Edits to a minibinder against a fumarylacetoacetase-like protein

The target was a fumarylacetoacetase-like C-terminal domain-containing protein from Muribaculaceae.

Target sequence: MKIIRLTGSEPLSDIDFHPDSALLLPGRPLFYPDFGGDWHACLFLAIRINRLGKSVSEKFASRYYDSFSLALHFIPVDPSAMPPGVLSGLDSSITHGSWLSAAQLAGGVTIAADCQPCCPAGFTLPSDTDVNRVIARVSTYTTLRMGDILLLPLPVSPLPLSPRTHIALSAADTAIISLKIV

Starting binder: MLERMRKVKNKLSKEGKRKFKEFLEALRKAHLEGKVGKMFSEFNKFINEVIDEDDDAAFDVLQDLMAILYKADSKELFEKGDKLVKDAIKVVS

Backbone model:
């Protein structure tokens, strides 16, 4: 499996690939790196691919996913000392929460970090149309496989990371991520 | 899988049945030649032209077939995939 991360706020800006070794499994602690200076976490909508697809058309794209979560990508505040390929390959640099159905996210959700809403007023999650367009575009360049994770950026300022702290993320009052940083 | 393929065939027009057989023949050739890109190109062409957007059963069986062929990474699995497509061609003919 692989992780496909979009880096822009619009459908398809830059696409980065992460190996499965970049995944910090849900519930495992993040060990604060002793390199790279200060770190923070960027927030994403996570989408789990459930079918094999290449060059998928938008009209069939919705058949290739059925599960959603939140995800965090851990990166240095100043990444200039590391090449992009090294950054995307870092062990335990991406985590996600429990998988939710589309019905659990229907009607919009408030995303909160440590019980405080962290998205702009009037925020909505990417629509099915947005996701379908991304799947069609991305599957032109790479074969989507069952278990692949697609990350779409959310309009949230990066969350500071500190050793011996904890980050809790929720959506619609449902706890999604509980991350201990050691 | 073959019974599911027959059900898909039975829902298609005469032209749809012809395209289904042509697709499976092209898919078999691409599989035997190891041309994965051609396999997906033929699959996408067929589902876009012939399969109704709301026909879950048709999409699912064709997707299952693609997954079997894509995952074939041994001589045994490759031959099983070829046999499956050959049998599917007979069923839809």
């Amino acid at each position: 499996m692989k992780i496909i991360r979009l880096t822009g706020s619009e459908p398809l800006s830059d696409i980065d690939f992460h190996p499965d070794s970049a995944l910090l499994l849900p519930g495992r602690p993040l060990f604060y790196p002793d390199f790279g200076g200060d770190w923070h976490a960027c927030l994403f909508l996570a989408i789990r691919i459930n079918r094999l697809g290449k060059s998928v058309s938008e009209k069939f794209a919705s058949r290739y996913y059925d599960s959603f979560s939140l995800a965090l990508h851990f990166i240095p505040v100043d990444p200039s000392a590391m090449p992009p390929g090294v950054l995307s390959g870092l062990d335990s640099s991406i985590t996600h929460g429990s998988w939710l159905s589309a019905a659990q996210l229907a009607g919009g959700v408030t995303i909160a970090a440590d019980c405080q809403p962290c998205c702009p007023a009037g925020f909505t999650l990417p629509s099915d149309t947005d996701v379908n367009r991304v799947i069609a575009r991305v599957s032109t360049y790479t074969t989507l496989r069952m278990g692949d994770i697609l990350l779409l950026p959310l309009p949230v300022s990066p969350l500071p990371l500190s050793p011996r702290t904890h980050i809790a993320l929720s959506a619609a009052d449902t706890a999604i991520i509980s991350l201990k940083i050691v | 899988m073959l019974e599911r393929m027959r059900k898909v065939k039975n829902k298609l027009s005469k032209e749809g049945k012809r395209k289904f057989k042509e697709f499976l023949e092209a898919l078999r050739k691409a599989h035997l030649e190891g041309k994965v890109g051609k396999m997906f190109s033929e699959f996408n062409k067929f589902i876009n032209e012939v399969i109704d957007e709301d026909d879950d059963a048709a999409f699912d069986v064709l997707q299952d077939l693609m997954a079997i062929l894509y995952k074939a990474d041994s001589k045994e699995l490759f031959e099983k995939g070829d046999k499956l497509v050959k049998d599917a061609i007979k069923v839809v003919s």

All structures and outcomes here were computed, and nothing about binding was measured.

The first trial, E53H, was predicted to be harmless but no improvement, so the starting binder remained the working design. In a binder loop, Glu53 had formed a salt bridge with target Lys59. Histidine gave that up, but lay against target Lys59 and Phe60 and kept the backbone hydrogen bond to target Arg63, suggesting that the charge was dispensable.

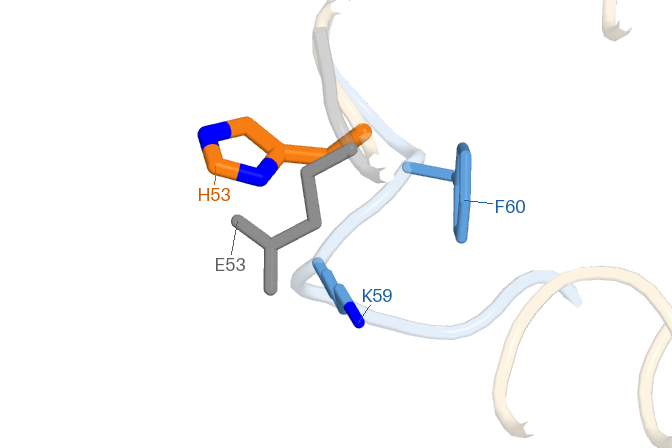
E53H beside target Lys59 and Phe60, with the old side chain gray, the new one orange and target residues blue. In every panel, a dashed line is a polar contact in that particular model; a bond that most other predictions lack is treated as absent in the text.

Trial 2 paired I51L with Q63F, was predicted to be neutral, and was not kept. Binder Leu51 made a backbone hydrogen bond to target Lys59. In helix 4, phenylalanine traded glutamine's hydrogen bond to the target Leu52 backbone for broader packing across target Arg51, Leu52 and Tyr64. Binder Phe40 and Glu53 lost some contacts, so gains and losses may have cancelled.

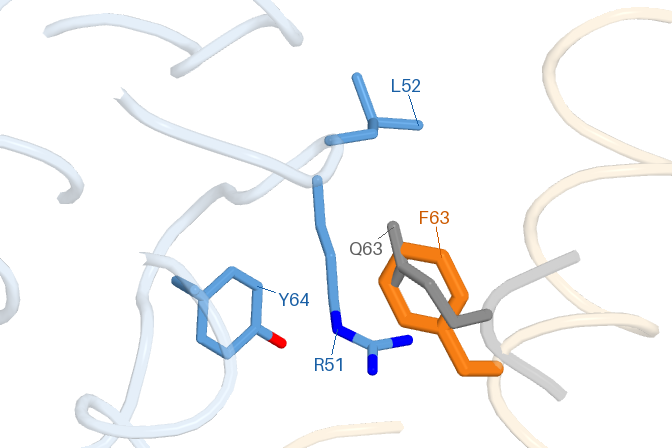
Q63F with target Arg51, Leu52 and Tyr64.

Together, E53Y and D55Y were predicted to be harmless in trial 3, leaving the working design unchanged. Binder Tyr53 behaved much like the histidine, adding a hydrogen bond to target Ser62. Binder Tyr55, like the aspartate before it, only grazed target Arg63.

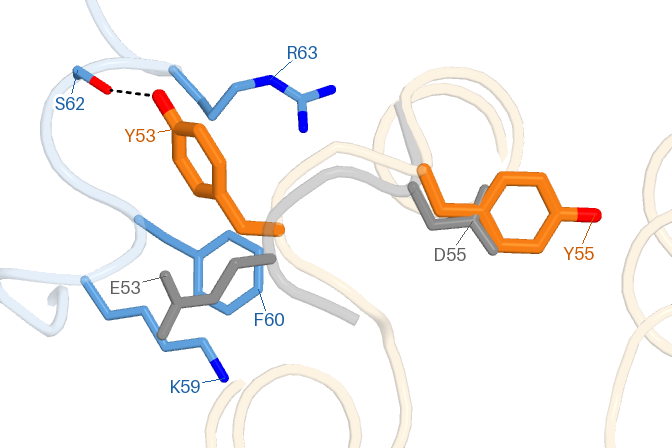
E53Y and D55Y with target Lys59, Phe60, Ser62 and Arg63.

Trial 4, Y70E, was predicted to be harmful and was dropped. From helix 4, the tyrosine had covered target Leu52, Thr143 and Arg145. Glutamate still reached Leu52 and formed a salt bridge with Arg145, but left Thr143, while binder Phe40 lost touch with target Gly53 and Thr143. A charge pair apparently could not replace the broad ring.

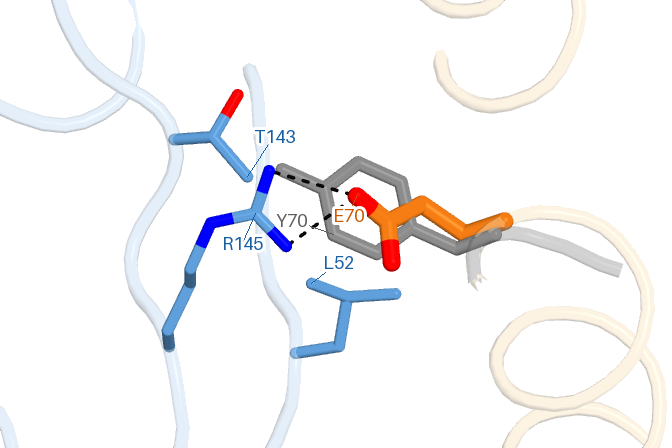
Y70E with target Leu52, Thr143 and Arg145.

N48S, in trial 5, was predicted to be harmless and was not carried forward. The helix 3 asparagine had hydrogen-bonded to target Ser57 and made a backbone hydrogen bond with target Lys59. The shorter serine lost both and merely brushed the target, so these bonds seemed to matter little.

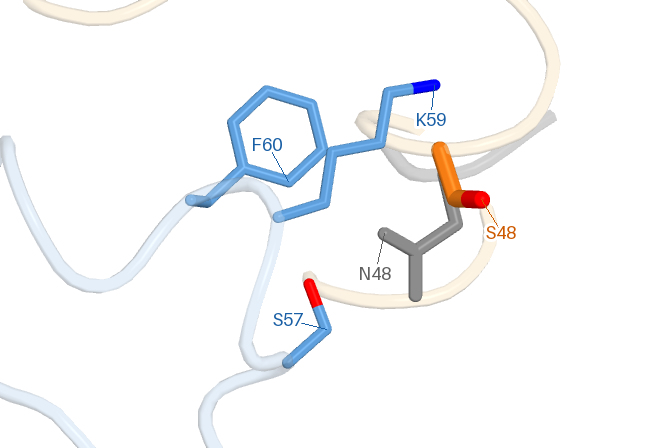
N48S with target Ser57, Lys59 and Phe60.

Trial 6 made M66L, which was predicted to be helpful and entered the working design. Both side chains sat in helix 4 at the very edge of contact with target Leu52, so the contacts did not explain the gain. The less flexible leucine may have steadied the binder locally.

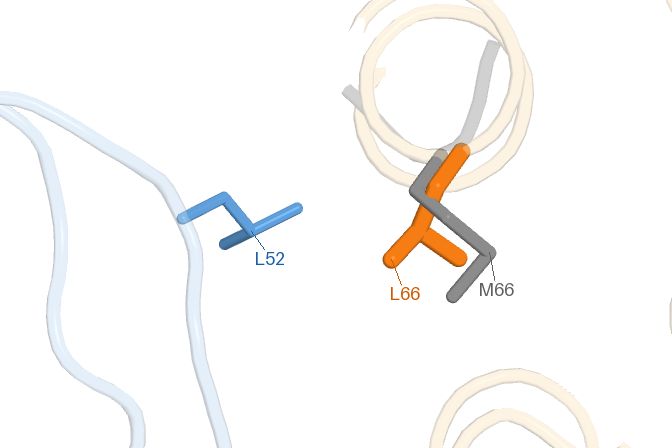
M66L with target Leu52.

The prediction for D54W in trial 7 was neutral, and the working design kept its aspartate. That loop residue had skirted target Arg63, whereas tryptophan found no lasting contact. Nearby, binder Ile51 settled onto target Phe60 while binder Glu53 lost contacts with target Lys59 and Arg63, a reshuffle with no clear benefit.

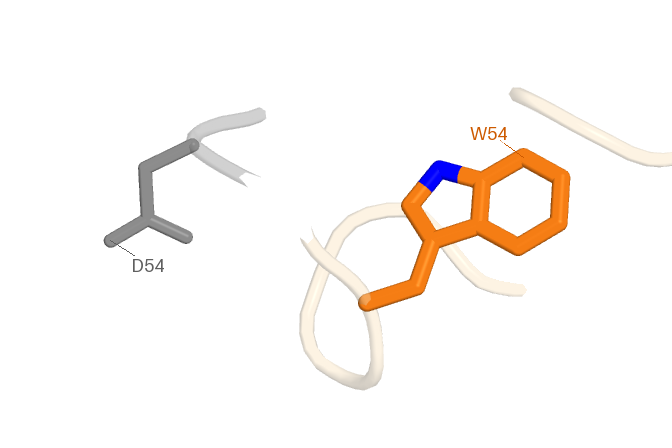
D54W, with the old binder laid onto the new pose and no target residue near enough to draw.

Trial 8, F59D, was predicted to be very harmful and was discarded. Binder Phe59, in helix 4, had nestled among target Arg51, Phe60, Arg63 and Tyr64. With aspartate, the binder could not be placed reliably on the target. Despite its arginines, this patch probably needed a large nonpolar surface against its rings and side-chain stems.

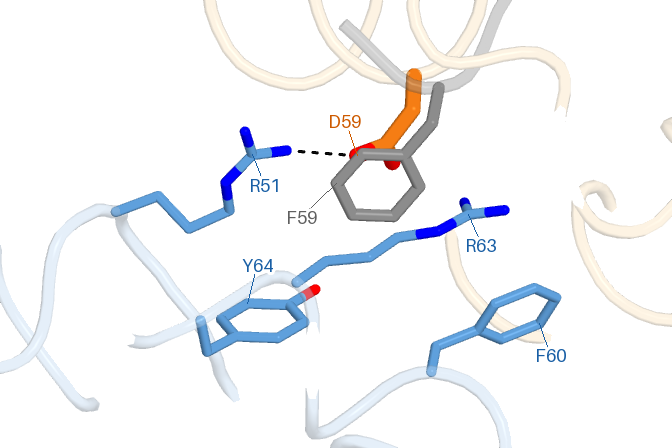
F59D with target Arg51, Phe60, Arg63 and Tyr64.

Combining N48W and D60W in trial 9 was predicted to be very harmful, and neither was kept. Binder Trp48 replaced hydrogen bonds with packing against target Ser57, Lys59 and Phe60. Binder Trp60 leaned on target Arg51 and Arg63 but forfeited the salt bridge to Arg51. Since serine had been tolerated at 48, added bulk or the lost salt bridge seemed the likelier cause, though the edits were not separated.

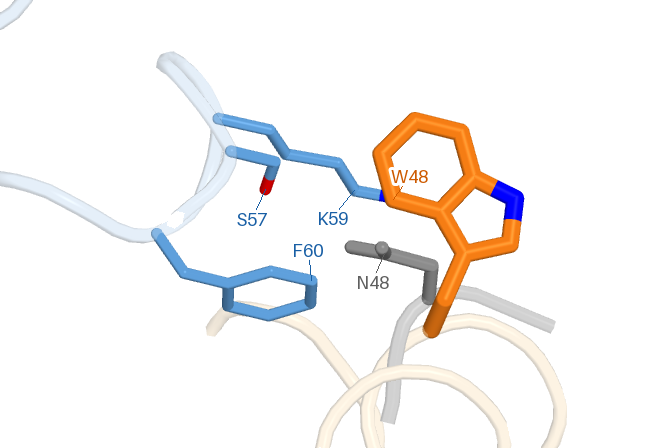
N48W with target Ser57, Lys59 and Phe60.

In trial 10, D56K was predicted to be helpful, and it joined M66L in the working design. The helix 4 aspartate had formed a salt bridge with target Arg63. Lysine instead packed along that arginine, despite bringing its positive charge near target Arg51, and binder Glu53 gained contact with target Phe60. Side-chain length may have counted for more than charge.

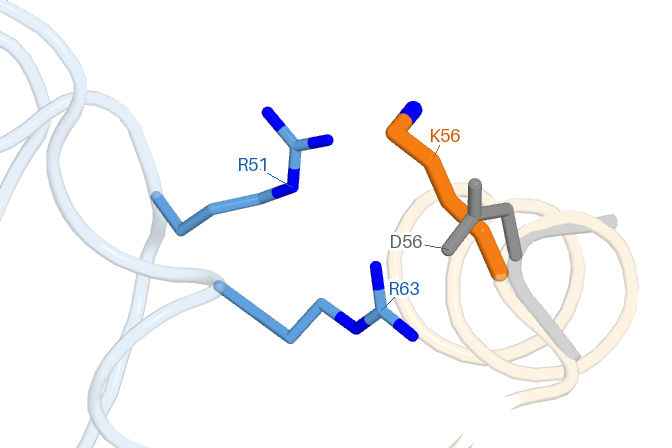
D56K with target Arg51 and Arg63.

F59I was predicted to be harmful in trial 11, so the phenylalanine stayed. Its ring had rested on target Phe60, Arg63 and Tyr64, whereas isoleucine reached only target Arg51. Binder Ile47 also came away from target Phe60. Hydrophobicity alone seemed insufficient without the ring's reach and flat shape.

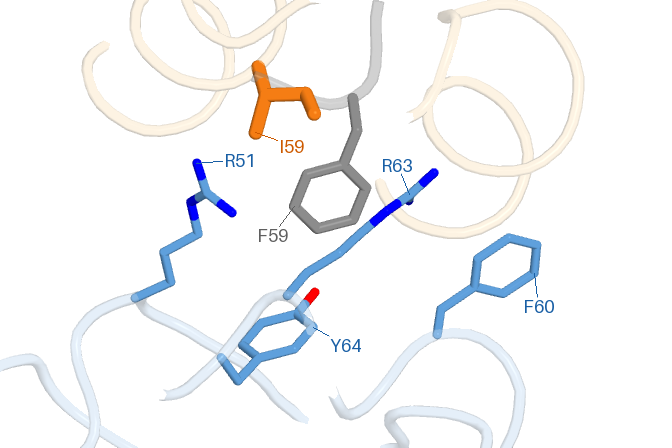
F59I with target Arg51, Phe60, Arg63 and Tyr64.

Trial 12 reversed a charge with K56E, an edit predicted to be harmless but no better, and lysine remained. Glutamate kept the packing on target Arg63 and restored the salt bridge. That opposite charges fared alike, where the short aspartate had trailed lysine, supported the idea that reach mattered most.

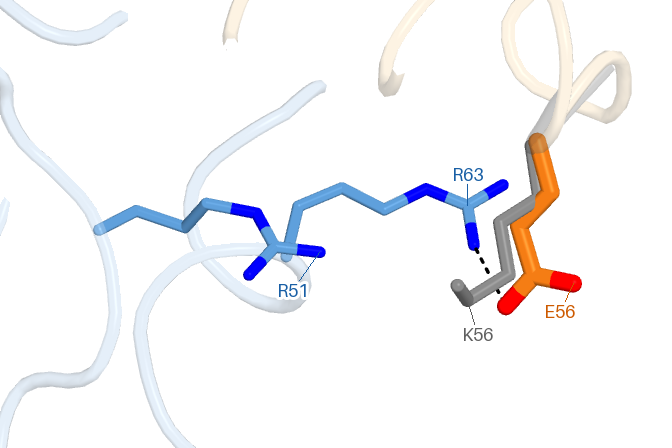
K56E with target Arg51 and Arg63.

For trial 13, F43M with F59Q was predicted to be very harmful and was set aside. Binder Phe43 had only grazed target Tyr64, and methionine made no stable contact. Binder Gln59 hydrogen-bonded to target Arg63 but lost target Phe60 and Tyr64. This fitted the other replacements at 59, although the edit at 43 could have contributed by disturbing the binder's own packing.

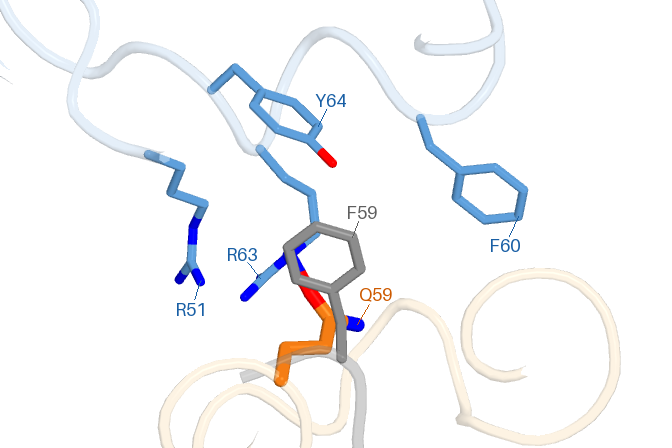
F59Q with target Arg51, Phe60, Arg63 and Tyr64.

Trial 14, F40E, was predicted to be very harmful and was not retained. From helix 3, the phenylalanine had lain across the target loop residues Leu52, Gly53, Lys54 and Thr143. Glutamate left no dependable model of the complex, plausibly because it removed that cover and put a charge where burial would be costly.

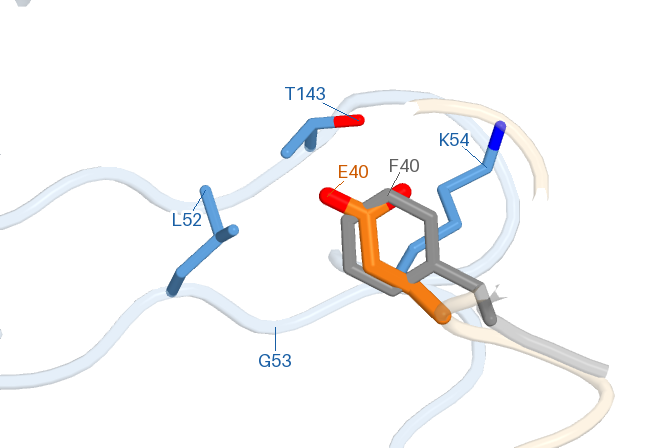
F40E with target Leu52, Gly53, Lys54 and Thr143.

N44H followed in trial 15 and was predicted to be very harmful, so asparagine stayed in helix 3. It had hydrogen-bonded to the backbone of target Lys54 and Ser55. Histidine preserved those bonds and added packing on target Ser55 and Val56, but binder Phe40 lost target Gly53 and Thr143. The larger side chain may have spoiled a close fit, though the contacts hardly explained so large a penalty.

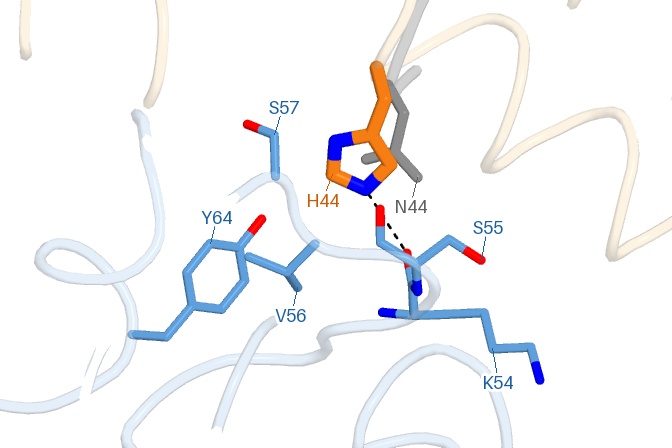
N44H with target Lys54, Ser55, Val56, Ser57 and Tyr64.

Trial 16 combined I47L and A67I, which were predicted to be helpful together and were both carried forward. Binder Leu47 rested on target Phe60, as isoleucine had. Binder Ala67 had scarcely reached target Leu52, whereas isoleucine packed against it and target Met146. Binder Ile51, Asp54 and Phe59 also gained contacts. Better nonpolar filling was a plausible reason, but neither edit could be credited alone.

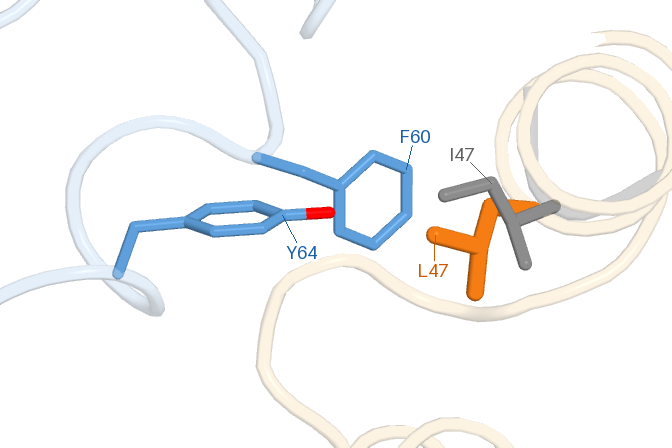
I47L with target Phe60 and Tyr64.

In trial 17, Q63N was predicted to be helpful and became part of the working design. The shorter amide stopped packing on target Leu52 but kept the hydrogen bond to its backbone and the contact with target Arg51. Binder Asp64 gained a salt bridge to that arginine, which may have outweighed the loss of contact between binder Phe59 and target Phe60 and of a hydrogen bond from binder Tyr70 to target Arg145.

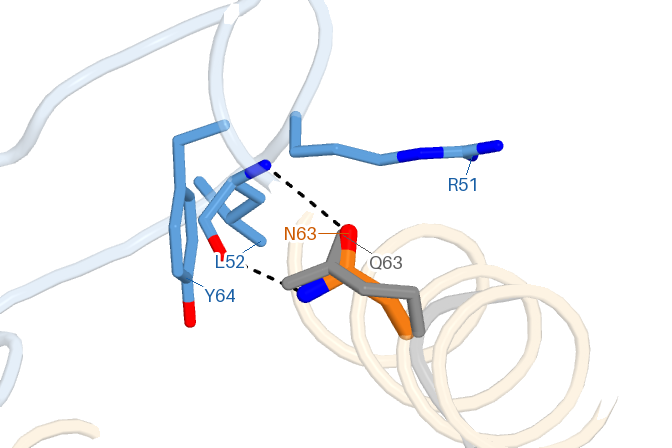
Q63N with target Arg51, Leu52 and Tyr64.

The best design overall carried I47L, D56K, Q63N, M66L and A67I. It was predicted to be far better than the start, with a confidently modelled interface.

Final binder: MLERMRKVKNKLSKEGKRKFKEFLEALRKAHLEGKVGKMFSEFNKFLNEVIDEDDKAAFDVLNDLLIILYKADSKELFEKGDKLVKDAIKVVS

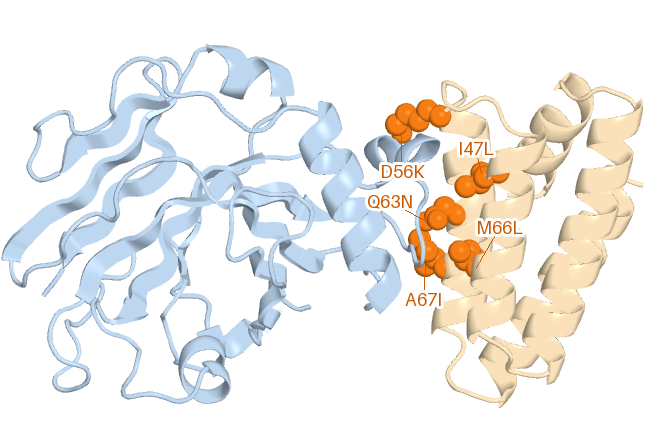
The final complex, with the target pale blue, the binder pale orange and side chains that differ from the start as orange spheres.

Taken together, the predictions favored aromatic anchors on the binder: Phe40 over target Leu52 to Lys54 and Thr143, Phe59 among target Arg51, Arg63 and Tyr64, and Tyr70 across target Leu52, Thr143 and Arg145. They favored compact amides at binder positions 44 and 63, hydrogen-bonded to the target's loop backbone. The best design also placed aliphatic side chains at 47 against target Phe60 and at 66 and 67 against target Leu52, with aspartates at 60 and 64 facing target Arg51. Binder position 56 did best with a long side chain of either charge, while loop positions 53 to 55 tolerated the changes tried. The predictions argued against swapping an anchor ring for a smaller or acidic side chain, even beside a target arginine, against histidine at 44, and against tryptophans at 48 and 60 together.